The target was the Streptococcus sobrinus transcriptional regulator, effector binding domain protein.

Target sequence (residues cited without a prefix): MSLNKDCPAAWEQLFQNYNVQALEELGNGQAYGVCLNLPRQGGINYLAGYQVHDRAKAEELGLTVMEVTSAKYAILPISGPVPDSIRQGFQKAWQEFFPRSIYRHAEGPDLEVYSKQNLSVPNFQMELWFSVTK

Starting antibody Fv (heavy chain H: and light chain L:, each numbered sequentially): VH: QVELVQSGAEVKKPGESLKISCKGSGYSFSNSDMGWVRQAPGKGLEWMGIISFYNSYTRYSPSFQGQVTISADKSISTAYLQWSSLKASDTAMYYCATDFFPFFTLYYWGQGTLVTVSS VL: DIALTQPASVSGSPGQSITISCTGTSSDGQEIYNVSWYQQHPGKAPKLMIWDASFRRRGVSNRFSGSKSGNTASLTISGLQAEDEADYYCSSLDSNTGDTVFGGGTKLTVL

Computed backbone of the complex, before any changes:
């Protein structure tokens, strides 16, 4: 429902410790936020990262690699400045989409799928991917 | 430590040109935008414009369009603010400030560059 | 375009709470959007305190809090201390252009 409080710290730490080009070269350059939906856990609820093709190479750099299993996703395109657009997108999914849908939220992670356009554009485009099941 | 370090103070005369700089370190700025903010003596903050380190997209506040040039050298994480002909009214403190991906807020700030333009 | 109005000054005594307002006006009906608050001590660069109306920057005291109701954002400082004496600026994004717009600033005096 609400924006994960760990999100800003995760992105800040990632870019303080790693060069963005090096992260992009590990895979297709796609940036993700992974919302882990872990109940009542005091630990990290959010991962910031990039798609990884070469797991071994990422681990040599000291990165943690998470495998996201195949699942069905409801995809919600959103636009506008982050994080307001993301908050509004989560609100729309929980208040409008799920109550009226045949789909239910599954236990898998939800994804923030960032576009490769810069943040300066007024309608920064990205997608929210919600794990779903029937 | 994340740092934005700006070039030193400048004393200039009307009509002279000037280019000031802001260099970032301690963070990968490749996906970040660098903004410039003016503060005239005793006055508030004015947003001047922004440049993307990702693709060099540049946007100016309407009040500053045509008055200054914003540019960047992304290979050294450095942005520039430039006047072709200074006016006395350009006397101000100039700050650079940048976001951190993916958040669109002015998170890191430089120490400021004082520009004094007097005859 | 959107414009932001702040009171020119506010004052309080040590230990009290104070609130600084930031109200948006526009001709196109847009509201304040992605509001941030900056603290600036004399001779120093501004420091981000709060963004997106209510998120505290890491390392900022929980005495600072932000909220938004309609087209007005508020910065509240509880347990006022002498070092809180500074200028405070709000900002919003213009939702049509993505440009940052600053309020006029509020001078906080601690008596």

All structures and outcomes here were computed predictions, and none was measured.

## Mutant 1: H:100

With F changed to W at position H:100, the target was predicted to be held more weakly. In the starting design, this CDR-H3 phenylalanine lay against P8 and E12 on a target helix. The mutant could not be placed reliably, so its contacts were unknown, but the larger indole may have been too bulky.

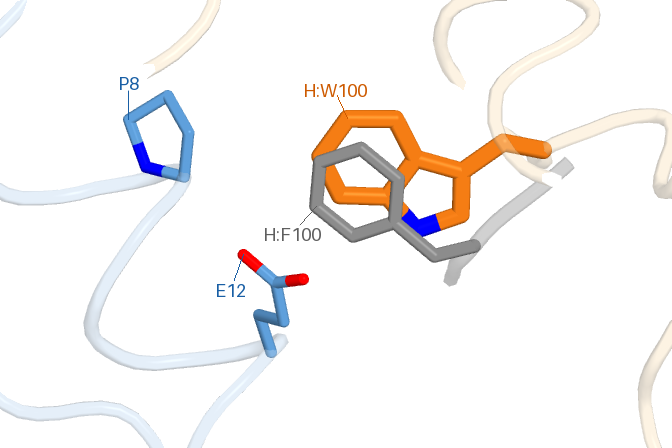
F (gray) to W (orange) at position H:100, overlaid on the earlier pose, with target P8 and E12 in blue. Dashes in these pictures mark polar contacts in a single prediction; only those that persist from model to model count as bonds in the text.

## Mutant 2: L:33

Predicted affinity was compromised by Y to K at position L:33. The tyrosine had rested on P81 and D84 and hydrogen-bonded to D84. Lysine could in principle pair with that aspartate, but no dependable complex emerged, suggesting that charge was a poor substitute for nonpolar packing here.

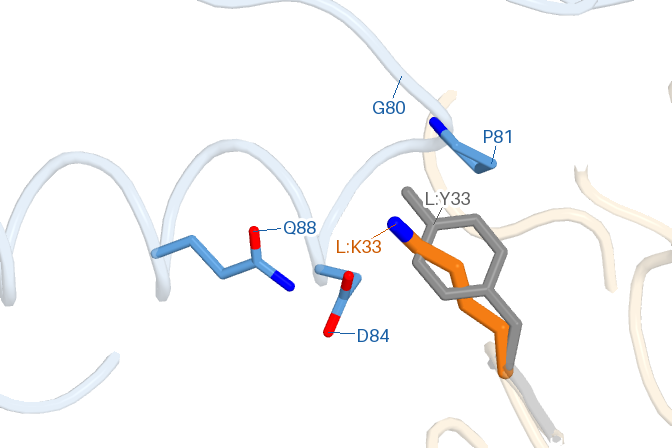
Y to K at position L:33, overlaid on the earlier pose, near target P81 and D84.

## Mutant 3: H:33 and H:102

The mutant combining D to Y at position H:33 with P to L at position H:102 was expected to bind more weakly than the current lead, still the starting design. H:D33 had only grazed N118, whereas H:P102 had nestled against W11, V82 and Y114. The binding mode became uncertain, and either enlarged side chain could have been responsible.

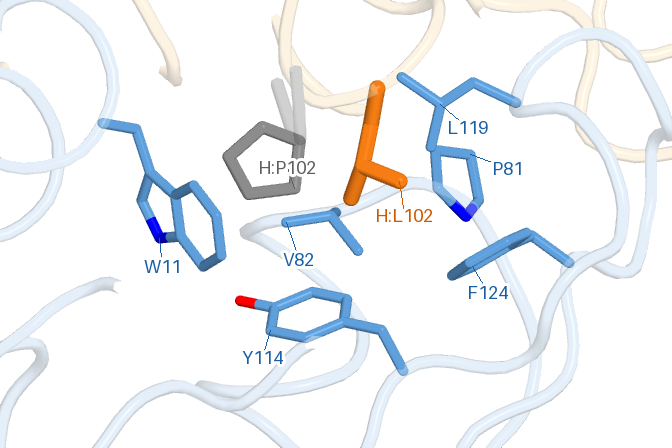
P to L at position H:102, overlaid on the earlier pose, among target W11, V82 and Y114.

## Mutant 4: H:26, H:57 and L:33

The computed consequence of G to A at position H:26, Y to R at position H:57 and Y to G at position L:33 was weakened binding. H:G26 had brushed Q16, and H:Y57 had leaned on S120. Glycine left L:33 without a side chain for P81 and D84, a plausible cost, although no trustworthy structure resulted and the three effects were inseparable.

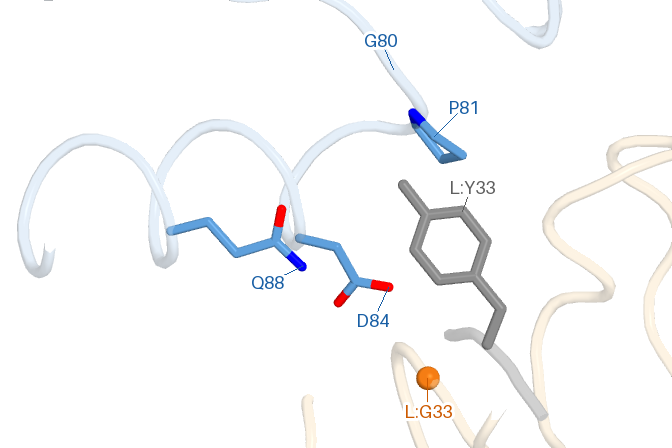
Y to G at position L:33, near target P81 and D84.

## Mutant 5: H:101

After F to Y at position H:101, the antibody was predicted to hold the target less tightly. The phenylalanine had sat among W11, F15, A31 and Y114. Tyrosine's placement was unresolved, but burying a hydroxyl costs its hydrogen bonds to water, and this largely nonpolar pocket may have offered no replacement.

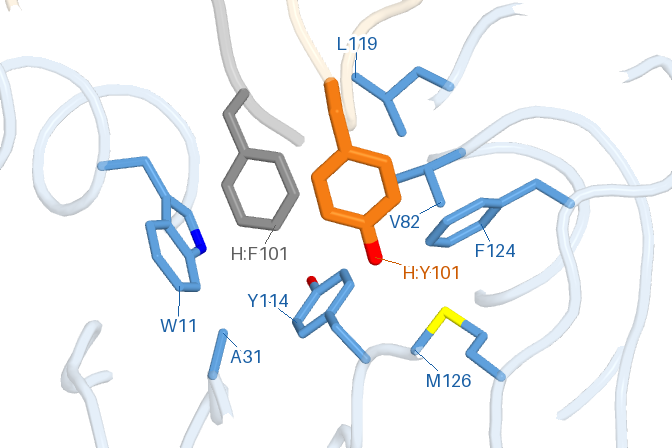
F to Y at position H:101, overlaid on the earlier pose, among target W11, A31 and Y114.

## Mutant 6: H:99

Predicted affinity was greatly improved by D to N at position H:99, and this mutant became the current lead. The aspartate had made no lasting target contact, and asparagine only skimmed L119. Elsewhere, H:N31 gained packing against V20, and L:W51 against target L3.

These contacts hardly explained so large a gain. Asparagine is nearly the same shape as aspartate but uncharged, so it may have eased burial of this position or steadied CDR-H3.

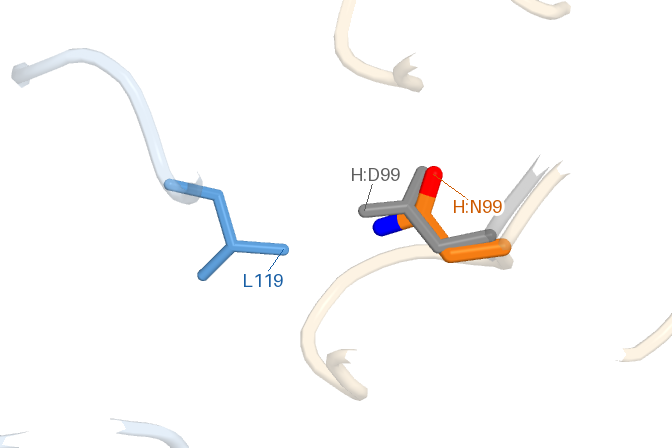
D to N at position H:99, beside target L119.

## Mutant 7: L:55

The mutant with F to S at position L:55 was expected to bind on par with the current lead and was not kept. The ring had covered target L3, K5 and P8, while serine scarcely reached L3. H:N31 also lost its packing with V20, and H:D33 a hydrogen bond to S120. Apparently, a residue could make visible contacts yet contribute little.

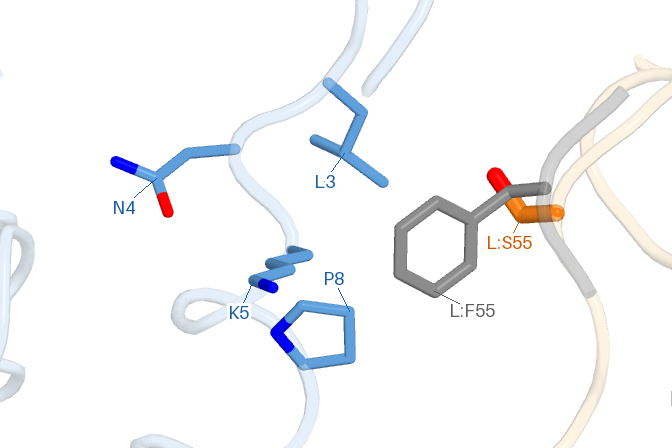
F to S at position L:55, near target L3, K5 and P8.

## Mutant 8: H:27, H:57 and L:58

Together, Y to N at position H:27, Y to S at position H:57 and R to E at position L:58 weakened predicted binding. H:N27 retained the tyrosine's contact with F15 but not with E12 or Q16. H:S57 traded packing against N118 for a hydrogen bond. At L:58, a salt bridge to E12 gave way to a glancing contact between like charges.

CDR-H3 also lost contacts with C7, P8 and V82. Both reduced packing and charge reversal could have contributed.

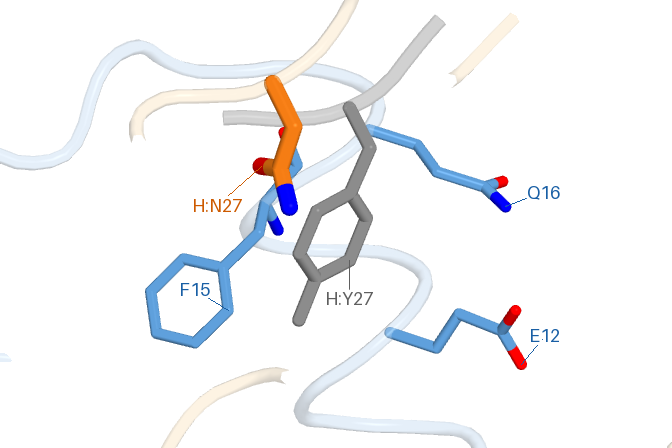
Y to N at position H:27, near target E12, F15 and Q16.

## Mutant 9: H:102

With P to L at position H:102 alone, the target was predicted to be held far more weakly. Proline had fitted against W11, V82 and Y114, and leucine yielded no credible arrangement. Unlike mutant 3, this isolated the change. Since both residues are nonpolar, proline's compactness or its restraint of the backbone probably mattered.

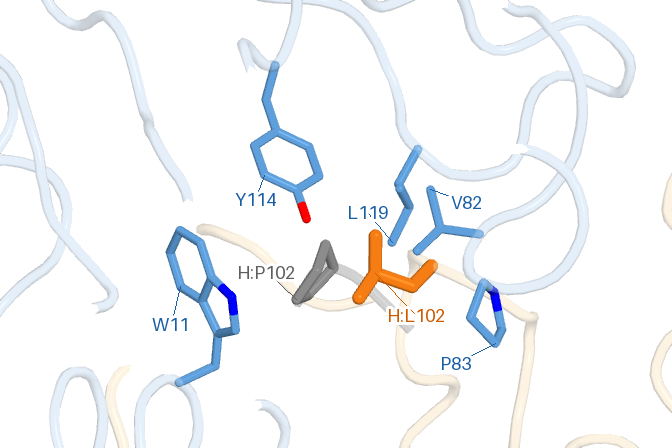
P to L at position H:102, overlaid on the earlier pose, with target W11, V82, P83 and Y114.

## Mutant 10: L:52

Computed affinity was severely compromised by D to W at position L:52. The aspartate had lain against P83 and formed a salt bridge with R87. Tryptophan removed the charge and added considerable bulk, and without a reliable model of the complex, this mutant alone could not distinguish those explanations.

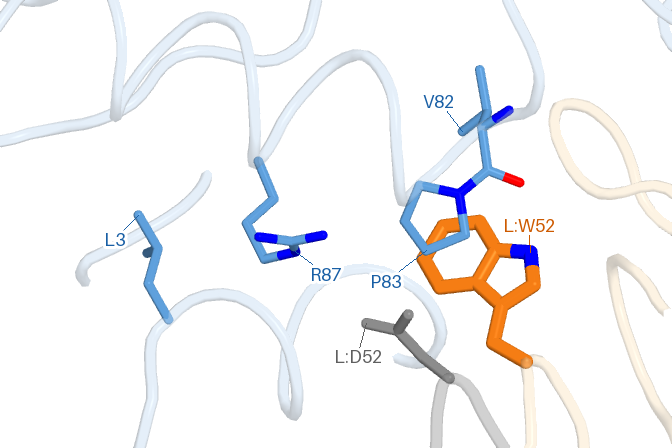
D to W at position L:52, near target P83 and R87.

## Mutant 11: H:31, L:33 and L:51

The mutant carrying N to R at position H:31, Y to L at position L:33 and W to Y at position L:51 was expected to bind more strongly than the current lead, and replaced it. H:N31 had touched V20 and hydrogen-bonded to Y50. The longer arginine lay along F15 and K116, formed a salt bridge with E24 and hydrogen-bonded to the backbones of S115 and Q117.

L:L33 kept the packing against P81 and D84 without the hydrogen bond, while L:Y51 lost target L3 and only grazed P8. Elsewhere, H:D33 gained a bond to the S120 backbone, and CDR-H3 shed some packing with W11 and V82. Arginine's reach was a plausible source of the gain, but was never tested alone.

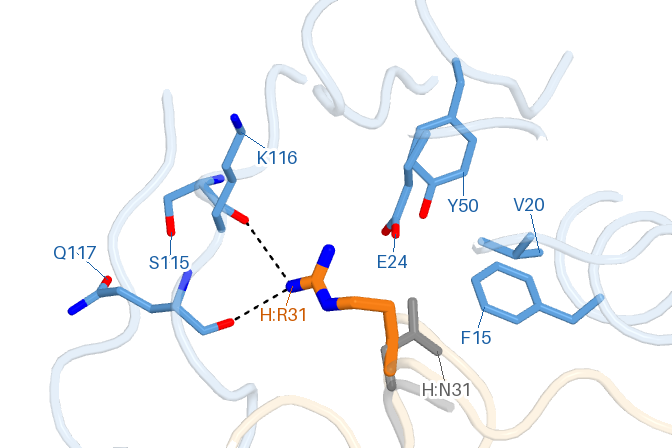
N to R at position H:31, among target F15, E24, S115, K116 and Q117.

## Mutant 12: H:104 and L:51

The predicted consequence of F to P at position H:104 and Y to W at position L:51 was strengthened binding, and both changes were carried forward. H:F104 had contacted S120 and shared a backbone hydrogen bond with V82. Proline, which has no backbone NH to donate, settled against L119 instead. The restored framework tryptophan again covered target L3 and P8.

Contacts along the target loop also shifted, with H:D33 gaining a hydrogen bond to the L119 backbone and H:R59 losing one to the S120 backbone. A stiffer CDR-H3, the recovered packing or both may have helped.

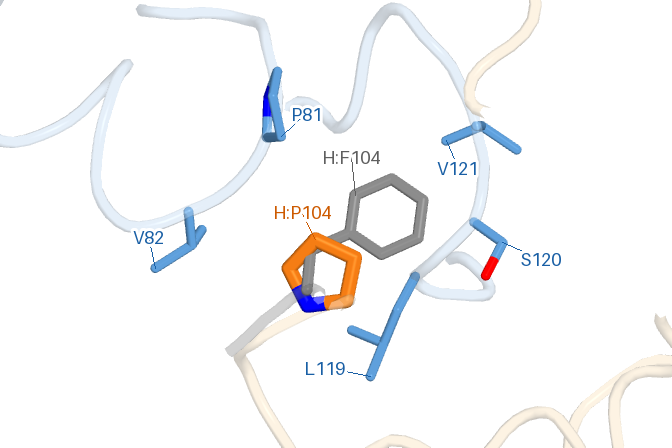
F to P at position H:104, near target V82, L119 and S120.

## Mutant 13: H:50, H:100 and L:55

Given I to L at position H:50, F to L at position H:100 and F to E at position L:55, the target was predicted to be held about equally tightly, so the current lead stayed. H:L50 drew back from S120, and L:E55 kept only target L3. H:L100 preserved the packing against P8 and E12, suggesting that this site did not require an aromatic ring.

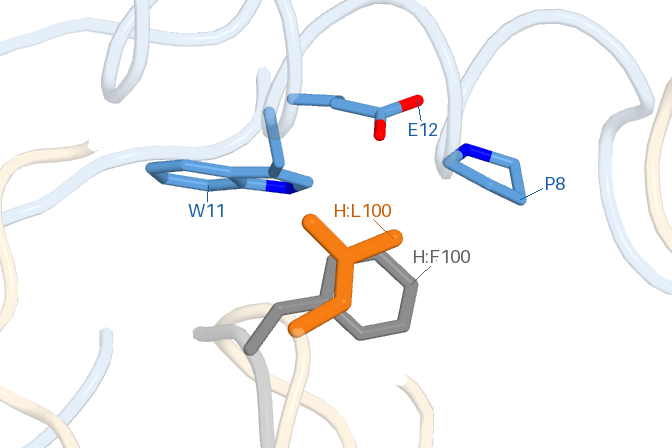
F to L at position H:100, beside target P8, W11 and E12.

## Mutant 14: H:33, H:55 and L:55

Modelled affinity was essentially unaltered by D to E at position H:33, N to D at position H:55 and F to Y at position L:55, and none was retained. H:E33 maintained the hydrogen bonds to L119 and S120 and added packing with N118 and S120. H:D55 still bonded to N118, and L:Y55 bonded to the K5 backbone. These conservative changes seemed to do much the same jobs as the originals.

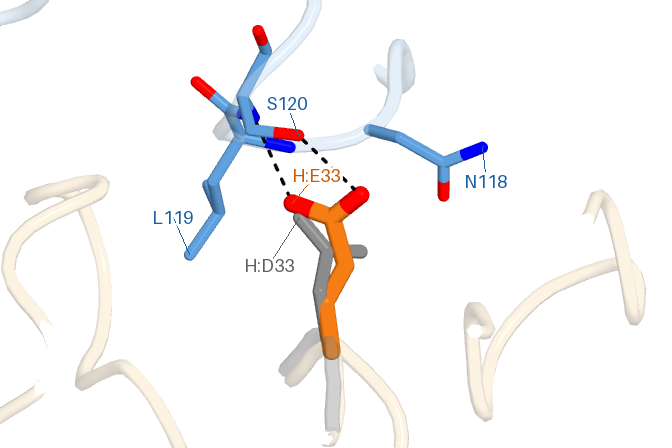
D to E at position H:33, beside target N118, L119 and S120.

## Mutant 15: H:50 and L:52

The mutant with I to V at position H:50 and D to N at position L:52 was expected to bind about as well as the current lead, which remained in place. Valine still met S120. L:N52 stayed against P83 but lacked the salt bridge to R87, suggesting that tryptophan's bulk, more than the lost charge, had hurt mutant 10.

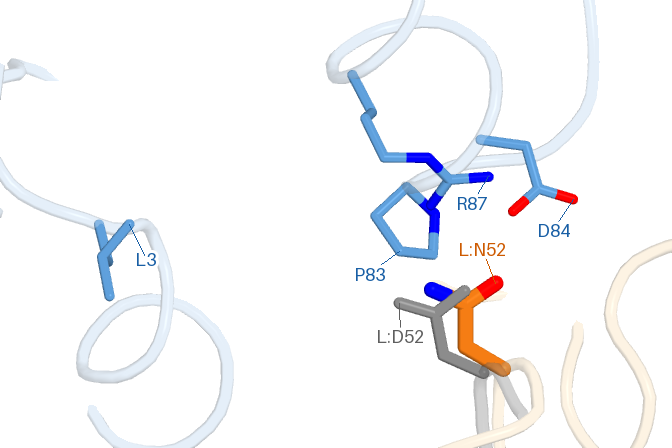
D to N at position L:52, near target P83, D84 and R87.

## Mutant 16: L:55 and L:95

The computed consequence of F to M at position L:55 and S to R at position L:95 was preserved binding, and neither change was adopted. Methionine kept target L3 but gave up K5 and P8, again implying that L:55 was permissive. Arginine, like the serine before it, merely brushed P122.

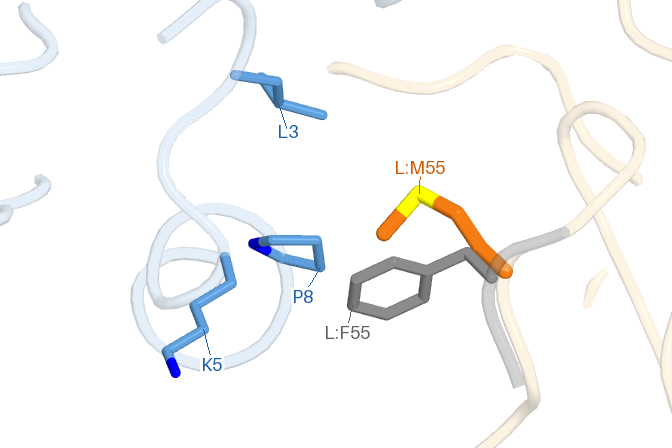
F to M at position L:55, near target L3, K5 and P8.

## The final design and the target's preferences

Mutant 12 was the best overall, with far stronger predicted binding than the start: VH: QVELVQSGAEVKKPGESLKISCKGSGYSFSRSDMGWVRQAPGKGLEWMGIISFYNSYTRYSPSFQGQVTISADKSISTAYLQWSSLKASDTAMYYCATNFFPFPTLYYWGQGTLVTVSS VL: DIALTQPASVSGSPGQSITISCTGTSSDGQEILNVSWYQQHPGKAPKLMIWDASFRRRGVSNRFSGSKSGNTASLTISGLQAEDEADYYCSSLDSNTGDTVFGGGTKLTVL

It carried N to R at position H:31, D to N at position H:99, F to P at position H:104 and Y to L at position L:33. Only the H:99 change was tested alone.

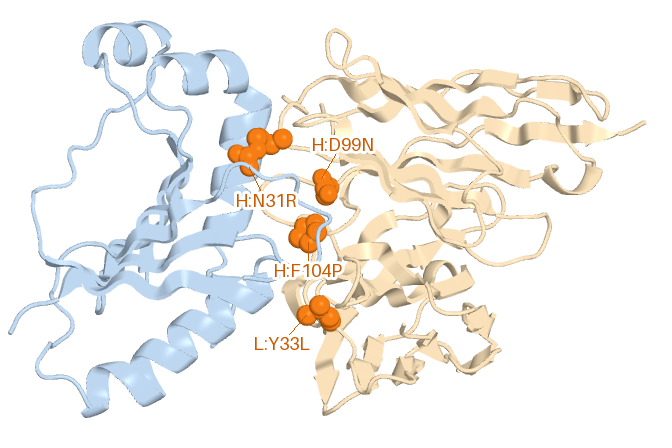
The final complex, with the target pale blue, the binder pale orange and side chains differing from the start as orange spheres.

The predictions favored a closely fitted, nonpolar CDR-H3, with phenylalanine at H:101 and proline at H:102 against W11 and Y114, and phenylalanine or leucine at H:100 against P8 and E12. They strongly favored neutral asparagine over aspartate at H:99, which in the final model contacted L119 and hydrogen-bonded to S120.

Along the target loop from S115 to S120, the favored designs supplied hydrogen bonds from a long arginine at H:31 and an acidic residue at H:33, with proline at H:104 against L119. Their light chains offered nonpolar surface at L:33 for P81, tryptophan at L:51 for P8 and a small polar residue at L:52 for P83. L:55 tolerated varied side chains, and H:50 similar aliphatic ones.

The changes to avoid, by these predictions, were tryptophan at H:100 or L:52, tyrosine at H:101, leucine at H:102 and lysine at L:33. Combined changes also cautioned, less firmly, against glycine at L:33, losing the ring at H:27 or placing a negative charge at L:58 beside E12.